An exposed phenylalanine in a strand gives this site its character: it offers a nonpolar face in the middle of a surface otherwise crowded with lysine, arginine, glutamate and aspartate. The target was the tRNA (guanine(46)-N(7))-methyltransferase of Pseudoramibacter alactolyticus, an enzyme that methylates a guanine in transfer RNA. The binder was a nanobody, and both chains were numbered sequentially from their first residue.

Target sequence: MHIRPKPWARPELEASPIFVPRPWEEKNHWRMRFAHPERPLFGEFGCGKGQFMAQMAAAHPKTNFIAVDMIDTMLGMARRKITIAQNTERPDNVLLTAWDVERIDHIFGPGEHFDGLFINFCNPWPKRQKHKKRLTHIRQLEKYKVFLAAQAVIHFKTDDDGLFEDSLGYFAAAGFAIADIRRDLTAAPIEDYAVTEHEAMFSARSIPIKYVRAVLKK

Starting nanobody: QVQLVESGGGLVQAGGSLRLSCAASGYTDDIFAMGWFRQAPGKEREGVAAMLLLLSVPLYADSVKGRFTISRDKGKNTVYLQMDSLKPEDTATYYCAATTGGLREDANYHWGQGTQVTVSS

The two are predicted to dock like this:
């Protein structure tokens, strides 16, 4: 995926009240950035252009969301979609930040208590020596457990069979219970589930989209 | 602000079935999860099943998994607990609960008045 940098993206992000420019300063205190810190908190790791987050945050105004992506151009587009979907420059239930999810433990800590995570179409890293880079790898899941609440749910969606099947093992090994597996979301859709740009592209090519819910047992 | 009304309890023989319902009314827009706790005499209240309303995610205690099924009616803010293969150990007062703050220990929980389920041998 090659996206050209957009010179407007960082300036628009820096001017936006929903962008967190120094996420390491918020560690253990992210909930206080929301108007309603007590509401359920969800993250999207690798939010891309923001189609999923814009739909979910608009449909669930009483849920707080933090969307993370490494690429400023992606976040810039996400910000625009979120503000359009809610018809305001100041949505009160979404924060955006630029960060490498591989180092997510530098910005989120035990004070966050995430109720759930969305991981949509992350990089499959097919070469075995790069598998530790997968967002669902056991090493990453152990980091996430530090800031997940009890019974937190990871919603994982991918087109890649190898990543999906390996990830079922990663979830189990890290102490998550597998609650729902759908190997073709077109055949067994989830009601109210927002559609990503990647999902529309793969469905047009008849590529099955795989989905799993993993529930933290602790 | 939120009112929860349970129904469907009663007396049933072991191996039998009951269906509980819980309807939420009042200020329901903030509800994140609805579910069931139970308390037998002399025991601590324990979680039984919950429906996380975001994407309708069911959760179950290990002691009831495979026997109980939680479901929801989105149009009525109502959750149901289908209880099959009932055992005398399931005898308890069943309380509907709803939370607006996630499943965290410090979340605000709203409780129904409870409904008795008695399973005779």
């Amino acid at each position: 995926m090659h996206i050209r940098p957009k010179p407007w993206a960082r300036p628009e992000l820096e001017a936006s009240p929903i962008f967190v420019p120094r996420p390491w300063e918020e560690k253990n205190h992210w909930r206080m950035r929301f108007a309603h810190p007590e509401r359920p908190l969800f993250g999207e790791f690798g939010c891309g252009k923001g189609q999923f987050m814009a739909q979910m945050a608009a449909a669930h105004p009483k849920t707080n969301f933090i969307a993370v992506d490494m690429i400023d151009t992606m976040l810039g587009m996400a910000r625009r979609k979120i503000t359009i979907a809610q018809n305001t420059e100041r949505p009160d239930n979404v924060l955006l930040t630029a960060w490498d999810v591989e180092r997510i433990d530098h910005i989120f800590g035990p004070g966050e208590h995430f109720d759930g995570l969305f991981i949509n179409f992350c990089n499959p890293w097919p070469k075995r020596q790069k598998h530790k880079k997968r967002l669902t790898h056991i090493r990453q899941l152990e980091k996430y457990k530090v800031f997940l609440a009890a019974q937190a749910v990871i919603h994982f969606k991918t087109d890649d069979d190898g990543l999906f099947e390996d990830s079922l093992g990663y979830f189990a090994a890290a102490g998550f219970a597998i609650a729902d597996i759908r190997r073709d979301l077109t055949a067994a859709p989830i009601e109210d589930y927002a559609v990503t740009e990647h999902e529309a592209m793969f469905s047009a090519r008849s590529i099955p989209i795989k989905y799993v819910r993993a529930v933290l047992k602790k | 602000q939120v009112q929860l009304v349970e129904s469907g309890g009663g007396l049933v023989q072991a191996g039998g079935s009951l269906r509980l319902s819980c309807a939420a009314s009042g200020y329901t827009d903030d509800i994140f999860a609805m579910g069931w706790f139970r308390q037998a005499p002399g025991k601590e209240r324990e979680g039984v099943a919950a429906m996380l309303l975001l994407l309708s995610v069911p959760l179950y205690a290990d002691s009831v998994k495979g026997r109980f099924t939680i479901s929801r009616d989105k149009g009525k803010n109502t959750v149901y607990l289908q209880m099959d293969s009932l055992k005398p150990e399931d005898t308890a007062t069943y309380y509907c609960a709803a939370t607006t703050g996630g499943l965290r220990e410090d979340a605000n929980y709203h409780w129904g008045q409870g409904t008795q389920v008695t399973v005779s041998s």

The phenylalanine is F42 of the target. Near it lay H60, T63 and a second aromatic, F118. Positive charge came from K62, R31 and R213, and negative charge from E38, D115, E191 and D192. In the starting design, L54 and L55 in CDR2 covered the nonpolar patch, and F32 in CDR1 reached F42 and P40. D30 formed a salt bridge with K62, and framework residue K74 did so with E191 and D192. In CDR3, L103 rested on Q151, while R104 lay against H113 and close to the like-charged R31. All structures and outcomes described here were computed from modelled interfaces; none was measured.

The first design combined L55W+S56E+T100A. In the baseline, L55 contacted target residues F118, H155 and Y193, and its backbone hydrogen-bonded to R213. S56 came only marginally near R213, and T100 only marginally near E38, R39 and P40. The complex between the target and the L55W+S56E+T100A variant was predicted to bind far less tightly than the baseline, which was kept. No reliable binding arrangement emerged, so the new contacts are unknown. Tryptophan may have been too large for the space L55 filled, but the three substitutions were not separated.

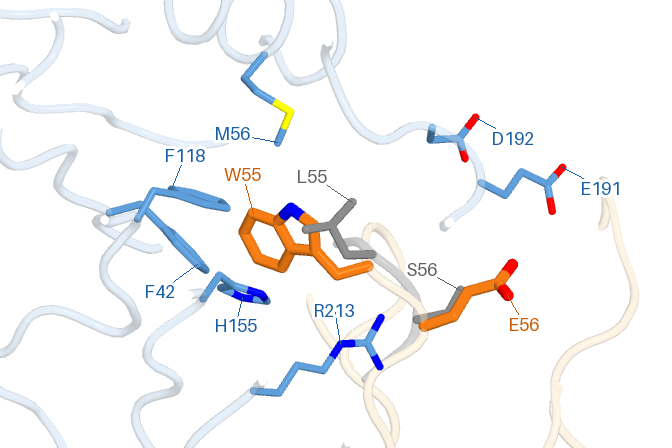
L55W and S56E, with new side chains in orange, old ones in gray and target residues F42, F118, H155, Y193-side neighbours E191 and D192, and R213 in blue, superimposed on the baseline pose. Throughout, dashed lines are the polar contacts of just the one model drawn; some don't hold up in repeat predictions, and the text doesn't count them.

The next design carried D30S+L54F+V57E. D30 paired with K62, L54 sat against F42, H60 and T63, and V57 in CDR2 lay on R213. Under the D30S+L54F+V57E variant, interaction with the target was predicted to be strongly disfavoured, and the baseline stood. The model again gave no trustworthy placement of the new side chains. Glutamate's charge is opposite to that of R213, so charge at position 57 does not explain the result; the larger ring at position 54 may have been harder to accommodate.

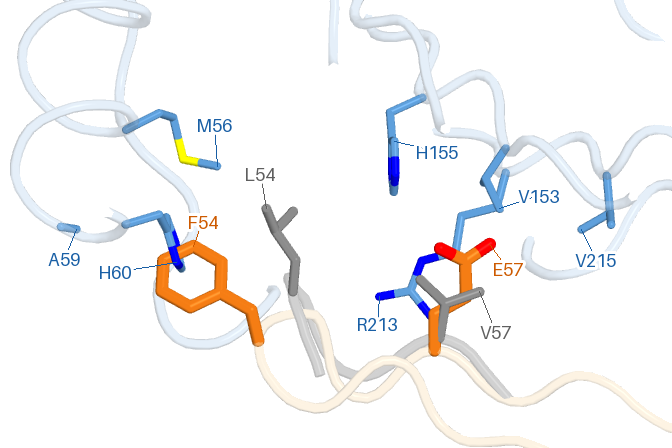
L54F and V57E superimposed on the baseline pose, near target residues H60, V153 and R213.

L59I+L103Y followed. L59, in CDR2, contacted V215, and L103, in CDR3, contacted Q151. Assuming the binder acquired L59I+L103Y, the complex was predicted to be far less stable, so neither substitution was carried forward. The modelled pose was too uncertain to show what I59 or Y103 touched. Isoleucine is as nonpolar as leucine, and tyrosine can also contact glutamine, so simple chemistry does not account for the size of the loss.

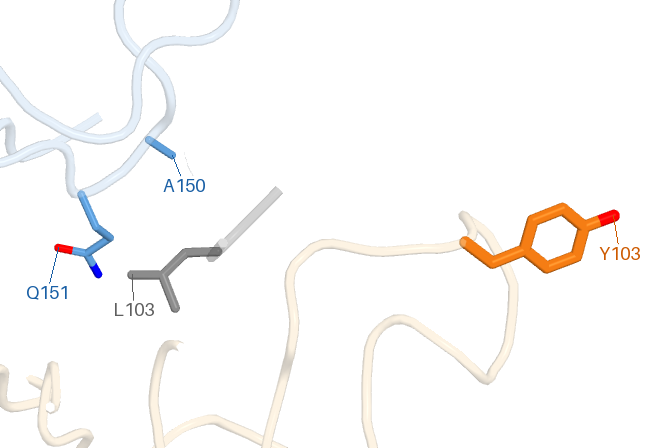
L103Y superimposed on the baseline pose, near target residues A150 and Q151.

The D30N+F32Q+G101A design altered two CDR1 positions and one in CDR3. D30 held its salt bridge to K62, F32 covered P40 and F42, and G101 had slight contact with E38 and P40. The D30N+F32Q+G101A variant was predicted to bind the target worse, by a plain margin, and the baseline was retained. N30 made a hydrogen bond to K62, Q32 contacted P40 and K62 instead of F42, and A101 stayed marginal. L103 no longer touched Q151. Asparagine lacks aspartate's charge, which may have weakened the link to K62, but the contacts do not establish which change mattered.

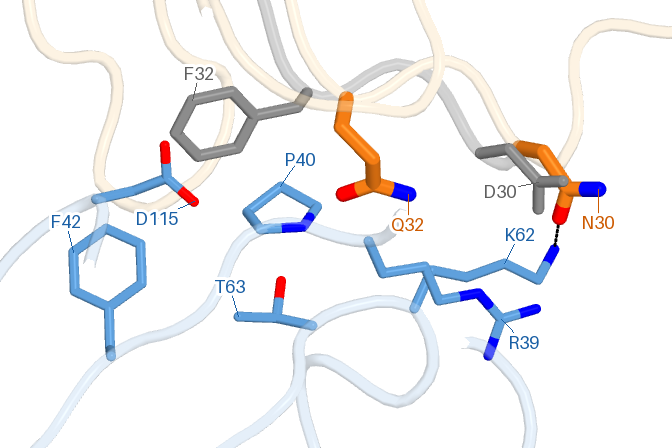
F32Q and D30N beside target residues P40, F42 and K62.

F32T+V57T+G101E was built on the same starting design. F32 touched P40 and F42, V57 touched R213, and G101 remained at the edge of E38 and P40. The complex between the target and the F32T+V57T+G101E variant was predicted to bind more tightly than the baseline, a plain gain, and these substitutions were carried forward. T32 now met P40 and K62, T57 met V153, and E101 met E38. The side chain of R104 gained a hydrogen bond to the backbone of E38. Several contacts disappeared: D30's packing against K62, though not its salt bridge, the backbone hydrogen bond from L55 to R213, and L103's contact with Q151. The new R104 bond may have offset some of these losses; E101 beside the like-charged E38 offers no obvious explanation for the gain.

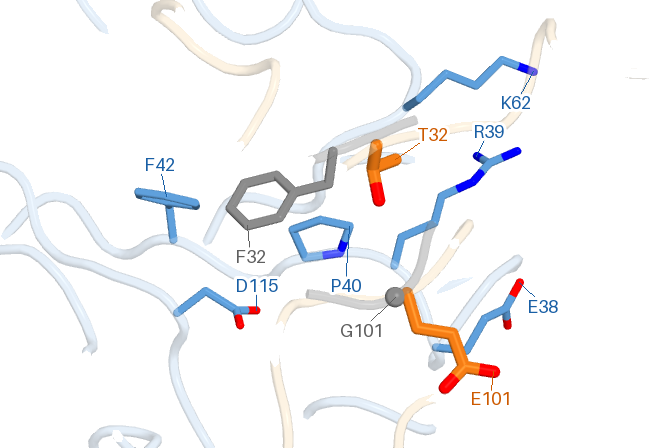
F32T and G101E beside target residues E38, P40, F42 and K62.

L54I was then tested alone. L54 lay against F42, H60 and F118. Under the L54I variant, interaction with the target was predicted to be essentially unaffected, and the baseline kept its leucine. I54 held F42 and H60, gave up F118 and gained M56 and F65, while R104 lost its hydrogen bond to the E38 backbone. The two side chains are similar in size and equally nonpolar, which probably explains the near-even exchange.

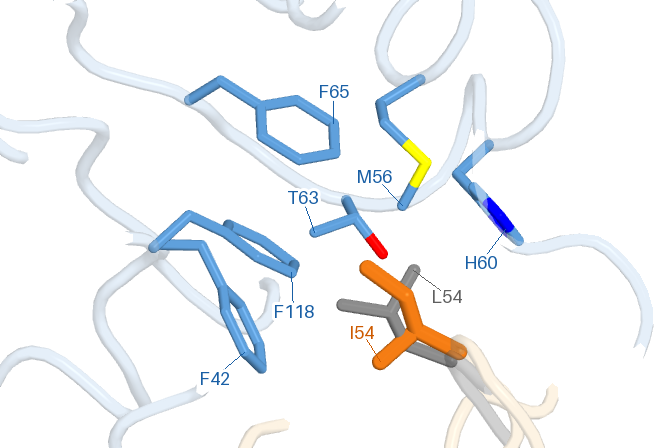
L54I among target residues F42, M56, H60, F65 and F118.

P58D+G102V paired a CDR2 substitution with one in CDR3. P58 rested on R213, and G102 was only marginally in contact with P40 and D115. Assuming the binder acquired P58D+G102V, the complex was predicted to be far less stable, and both were dropped. The new interface could not be resolved with confidence. Aspartate should suit R213 by charge, so a likelier contributor was the added bulk at position 102, where glycine has no side chain.

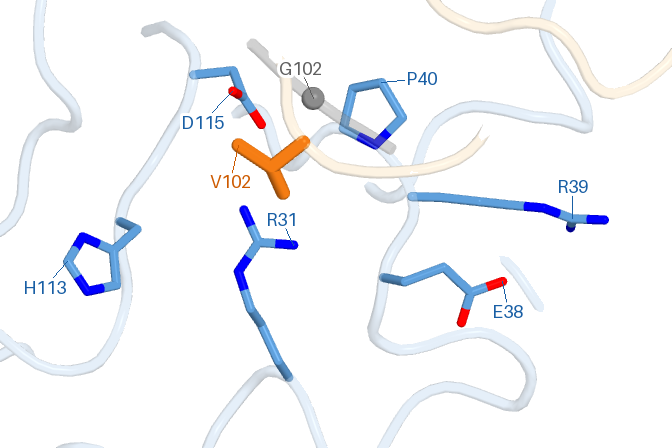
G102V superimposed on the baseline pose, near target residues E38, P40 and D115.

E101L isolated a single CDR3 position. E101 contacted E38 of the target. The E101L variant was predicted to bind the target much worse, and glutamate was kept. L101 still touched E38, so the loss was not one of contact. Replacing a charged side chain with a nonpolar one on this polar surface probably contributed.

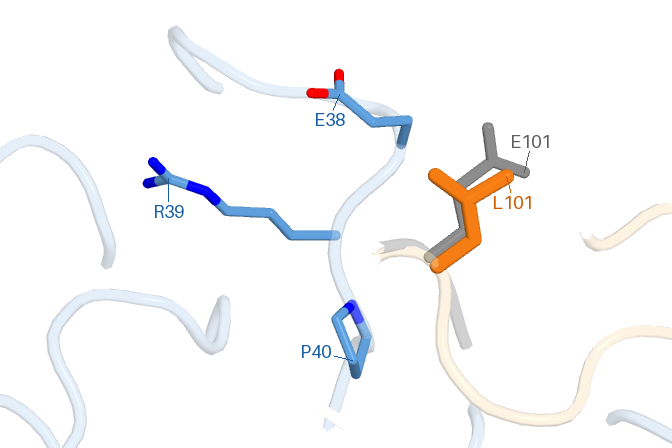
E101L beside target residues E38, R39 and P40.

L53F+T100E changed two positions with little direct involvement. L53, in CDR2, had no steady target contact, and T100 only skimmed E38, R39 and P40. The complex between the target and the L53F+T100E variant was predicted to bind more tightly than the baseline, again by a plain margin, and both substitutions were adopted. F53 remained without a steady contact, and E100 was as marginal as T100 had been. L54 gained contact with M56. That one addition hardly explains the improvement, and the two substitutions were not tested apart.

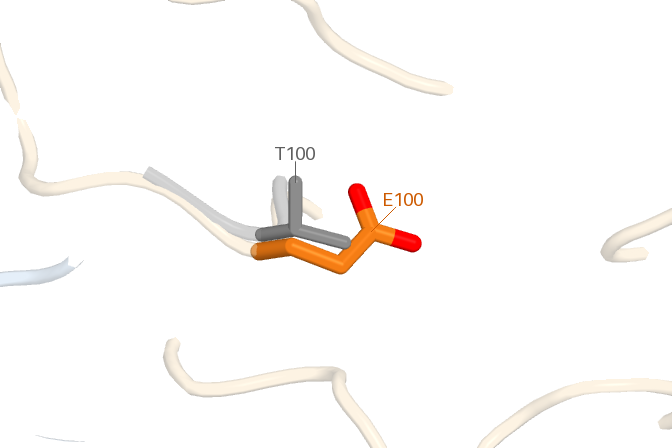
T100E, with no target residue close enough to be drawn.

L59P+G102M returned to two positions already examined. L59 contacted V215, and G102 lay at the margin of E38, R39, P40 and D115. Under the L59P+G102M variant, interaction with the target was predicted to be strongly disfavoured, and the baseline was unchanged. No dependable pose was obtained. Proline restricts the backbone, which may have disturbed CDR2, although G102M could equally have contributed.

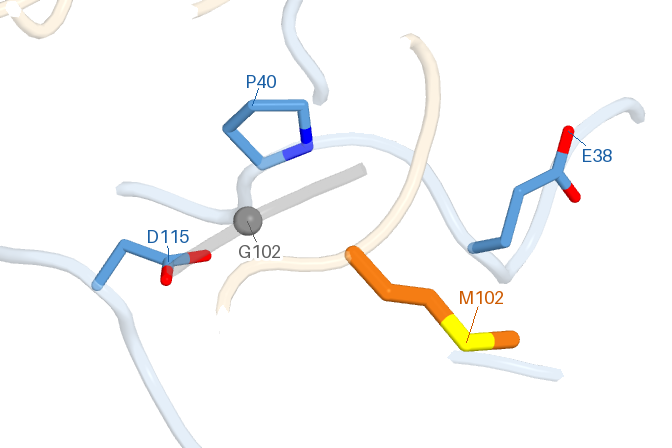
G102M superimposed on the baseline pose, near target residues E38, P40 and D115.

E101N+G102I altered adjacent CDR3 residues. E101 met E38, while G102 had slight contact with E38, R39, P40 and D115. Assuming the binder acquired E101N+G102I, the complex was predicted to be far less stable, and neither was retained. N101 still touched E38, and I102 settled against P40 and D115. The added contact therefore brought no predicted benefit, possibly because nonpolar isoleucine is a poor match for charged D115.

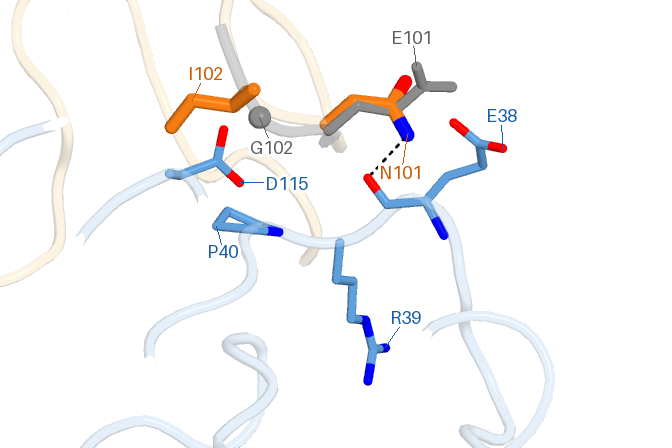
E101N and G102I beside target residues E38, R39, P40 and D115.

L54F+R104S joined CDR2 to CDR3. L54 contacted F42, M56, H60 and F118. R104 touched H113, hydrogen-bonded to the E38 backbone and lay near the like-charged R31. The L54F+R104S variant was predicted to bind the target much worse, and the baseline held. F54 kept all of L54's contacts and added T63 and F65, but S104 had no steady contact. Elsewhere L52 reached P40, L59 reached Q151, and G102 formed a backbone-to-backbone hydrogen bond with E38, while T57 left R213. Serine is short and uncharged, so the loss of R104's interactions may have outweighed these gains.

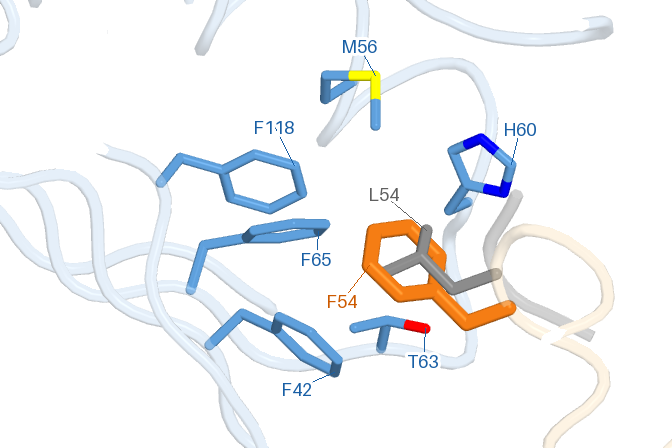
L54F among target residues F42, M56, H60, T63, F65 and F118.

T32D+L52W+T57S spanned CDR1 and CDR2. T32 contacted P40 and K62, L52 contacted F42, and T57 contacted V153 and R213. The complex between the target and the T32D+L52W+T57S variant was predicted to bind far less tightly than the baseline, which was left as it was. The model did not converge on a credible interface. Aspartate near K62 should be favourable by charge, so the bulk of W52 is a more plausible, though unproven, source of trouble.

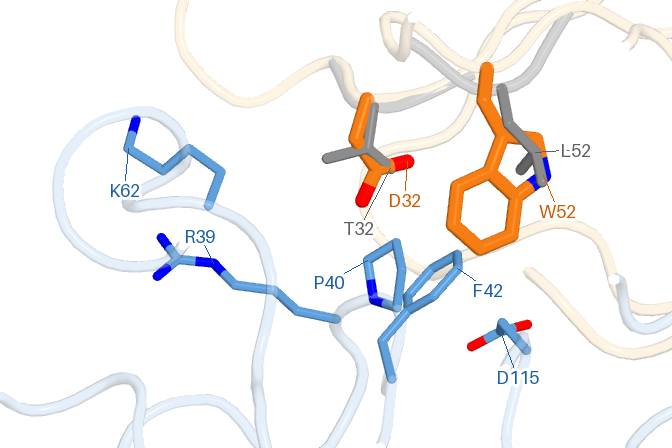
T32D and L52W superimposed on the baseline pose, near target residues P40, F42 and K62.

L103W was a single substitution in CDR3. L103 made only slight contact with D115 and A150. Under the L103W variant, interaction with the target was predicted to be favoured, a plain improvement, and W103 entered the baseline. W103 itself kept only a slight contact with D115. Its neighbour R104 exchanged the hydrogen bond to the E38 backbone for a salt bridge with D115. That pairing of opposite charges is the likeliest visible reason for the gain.

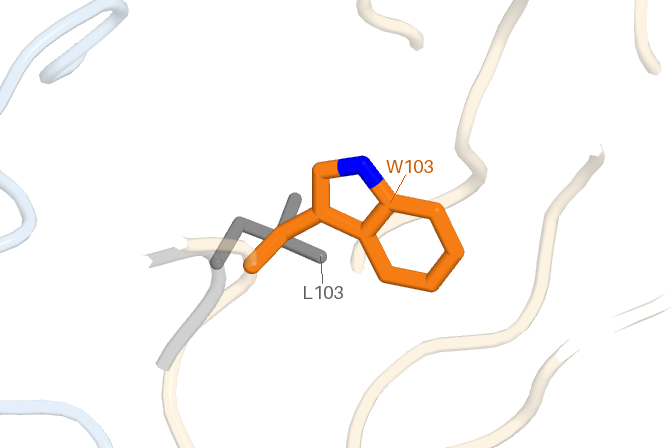
L103W, with no target residue close enough to be drawn.

D30G+L55M+P58R was made on that baseline. D30 held K62 by packing and a salt bridge, L55 covered M56, F118, H155 and Y193, and P58 lay on R213. Assuming the binder acquired D30G+L55M+P58R, the complex was predicted to be about as stable as before, and the substitutions were not carried forward. G30 was left with a trace of contact to K62, and R58 sat near the like-charged R213. M55 kept its predecessor's contacts, added I190 and Y211, and regained a backbone hydrogen bond to R213; the backbone of S56 made another. These gains may have balanced the lost salt bridge.

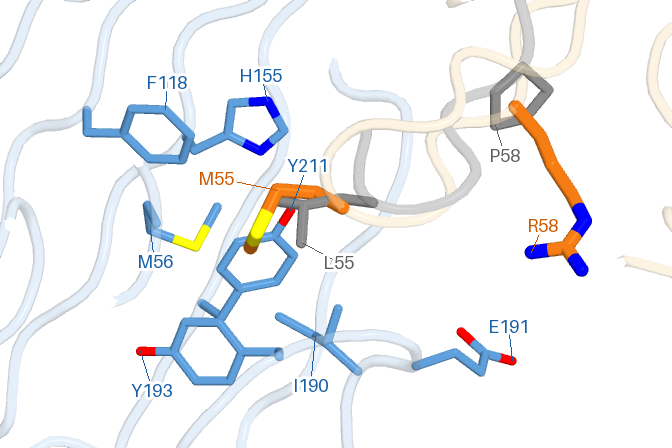
L55M and P58R near target residues M56, F118, H155, I190, Y193 and Y211.

The best design overall was therefore the one completed by L103W. It differed from the start by F32T+L53F+V57T+T100E+G101E+L103W and was predicted to bind far better.

Final nanobody: QVQLVESGGGLVQAGGSLRLSCAASGYTDDITAMGWFRQAPGKEREGVAAMLFLLSTPLYADSVKGRFTISRDKGKNTVYLQMDSLKPEDTATYYCAATEEGWREDANYHWGQGTQVTVSS

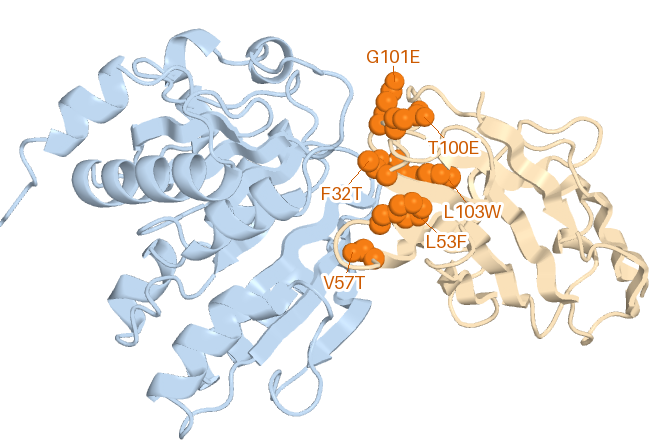
The whole final complex, with the target in pale blue, the nanobody in pale orange and the substituted side chains as orange spheres.

Taken together, the predictions favoured a nonpolar CDR2 core flanked by polar and charged contacts. Position 54 wanted a medium-sized aliphatic side chain against F42 and H60: leucine and isoleucine were nearly equivalent, while phenylalanine appeared only in failing combinations. Position 55 suited leucine, and methionine was tolerated in combination; tryptophan was best avoided. L59 was best kept against V215. Threonine served well at position 32 beside P40 and K62, and at position 57 beside V153 and R213, within a combination that improved the prediction.

In CDR3, glutamate at 101 was favoured over leucine, and tryptophan at 103 over leucine. Arginine at 104 was worth keeping for its salt bridge to D115. Glycine at 102 was the safest choice, since valine, methionine and isoleucine all appeared in much poorer combinations. D30 offered a charge partner for K62, as K74 did for D192, but the near-even result with G30 suggests that the D30 salt bridge was not indispensable when other contacts changed too. More contact alone was no guide to a better predicted complex.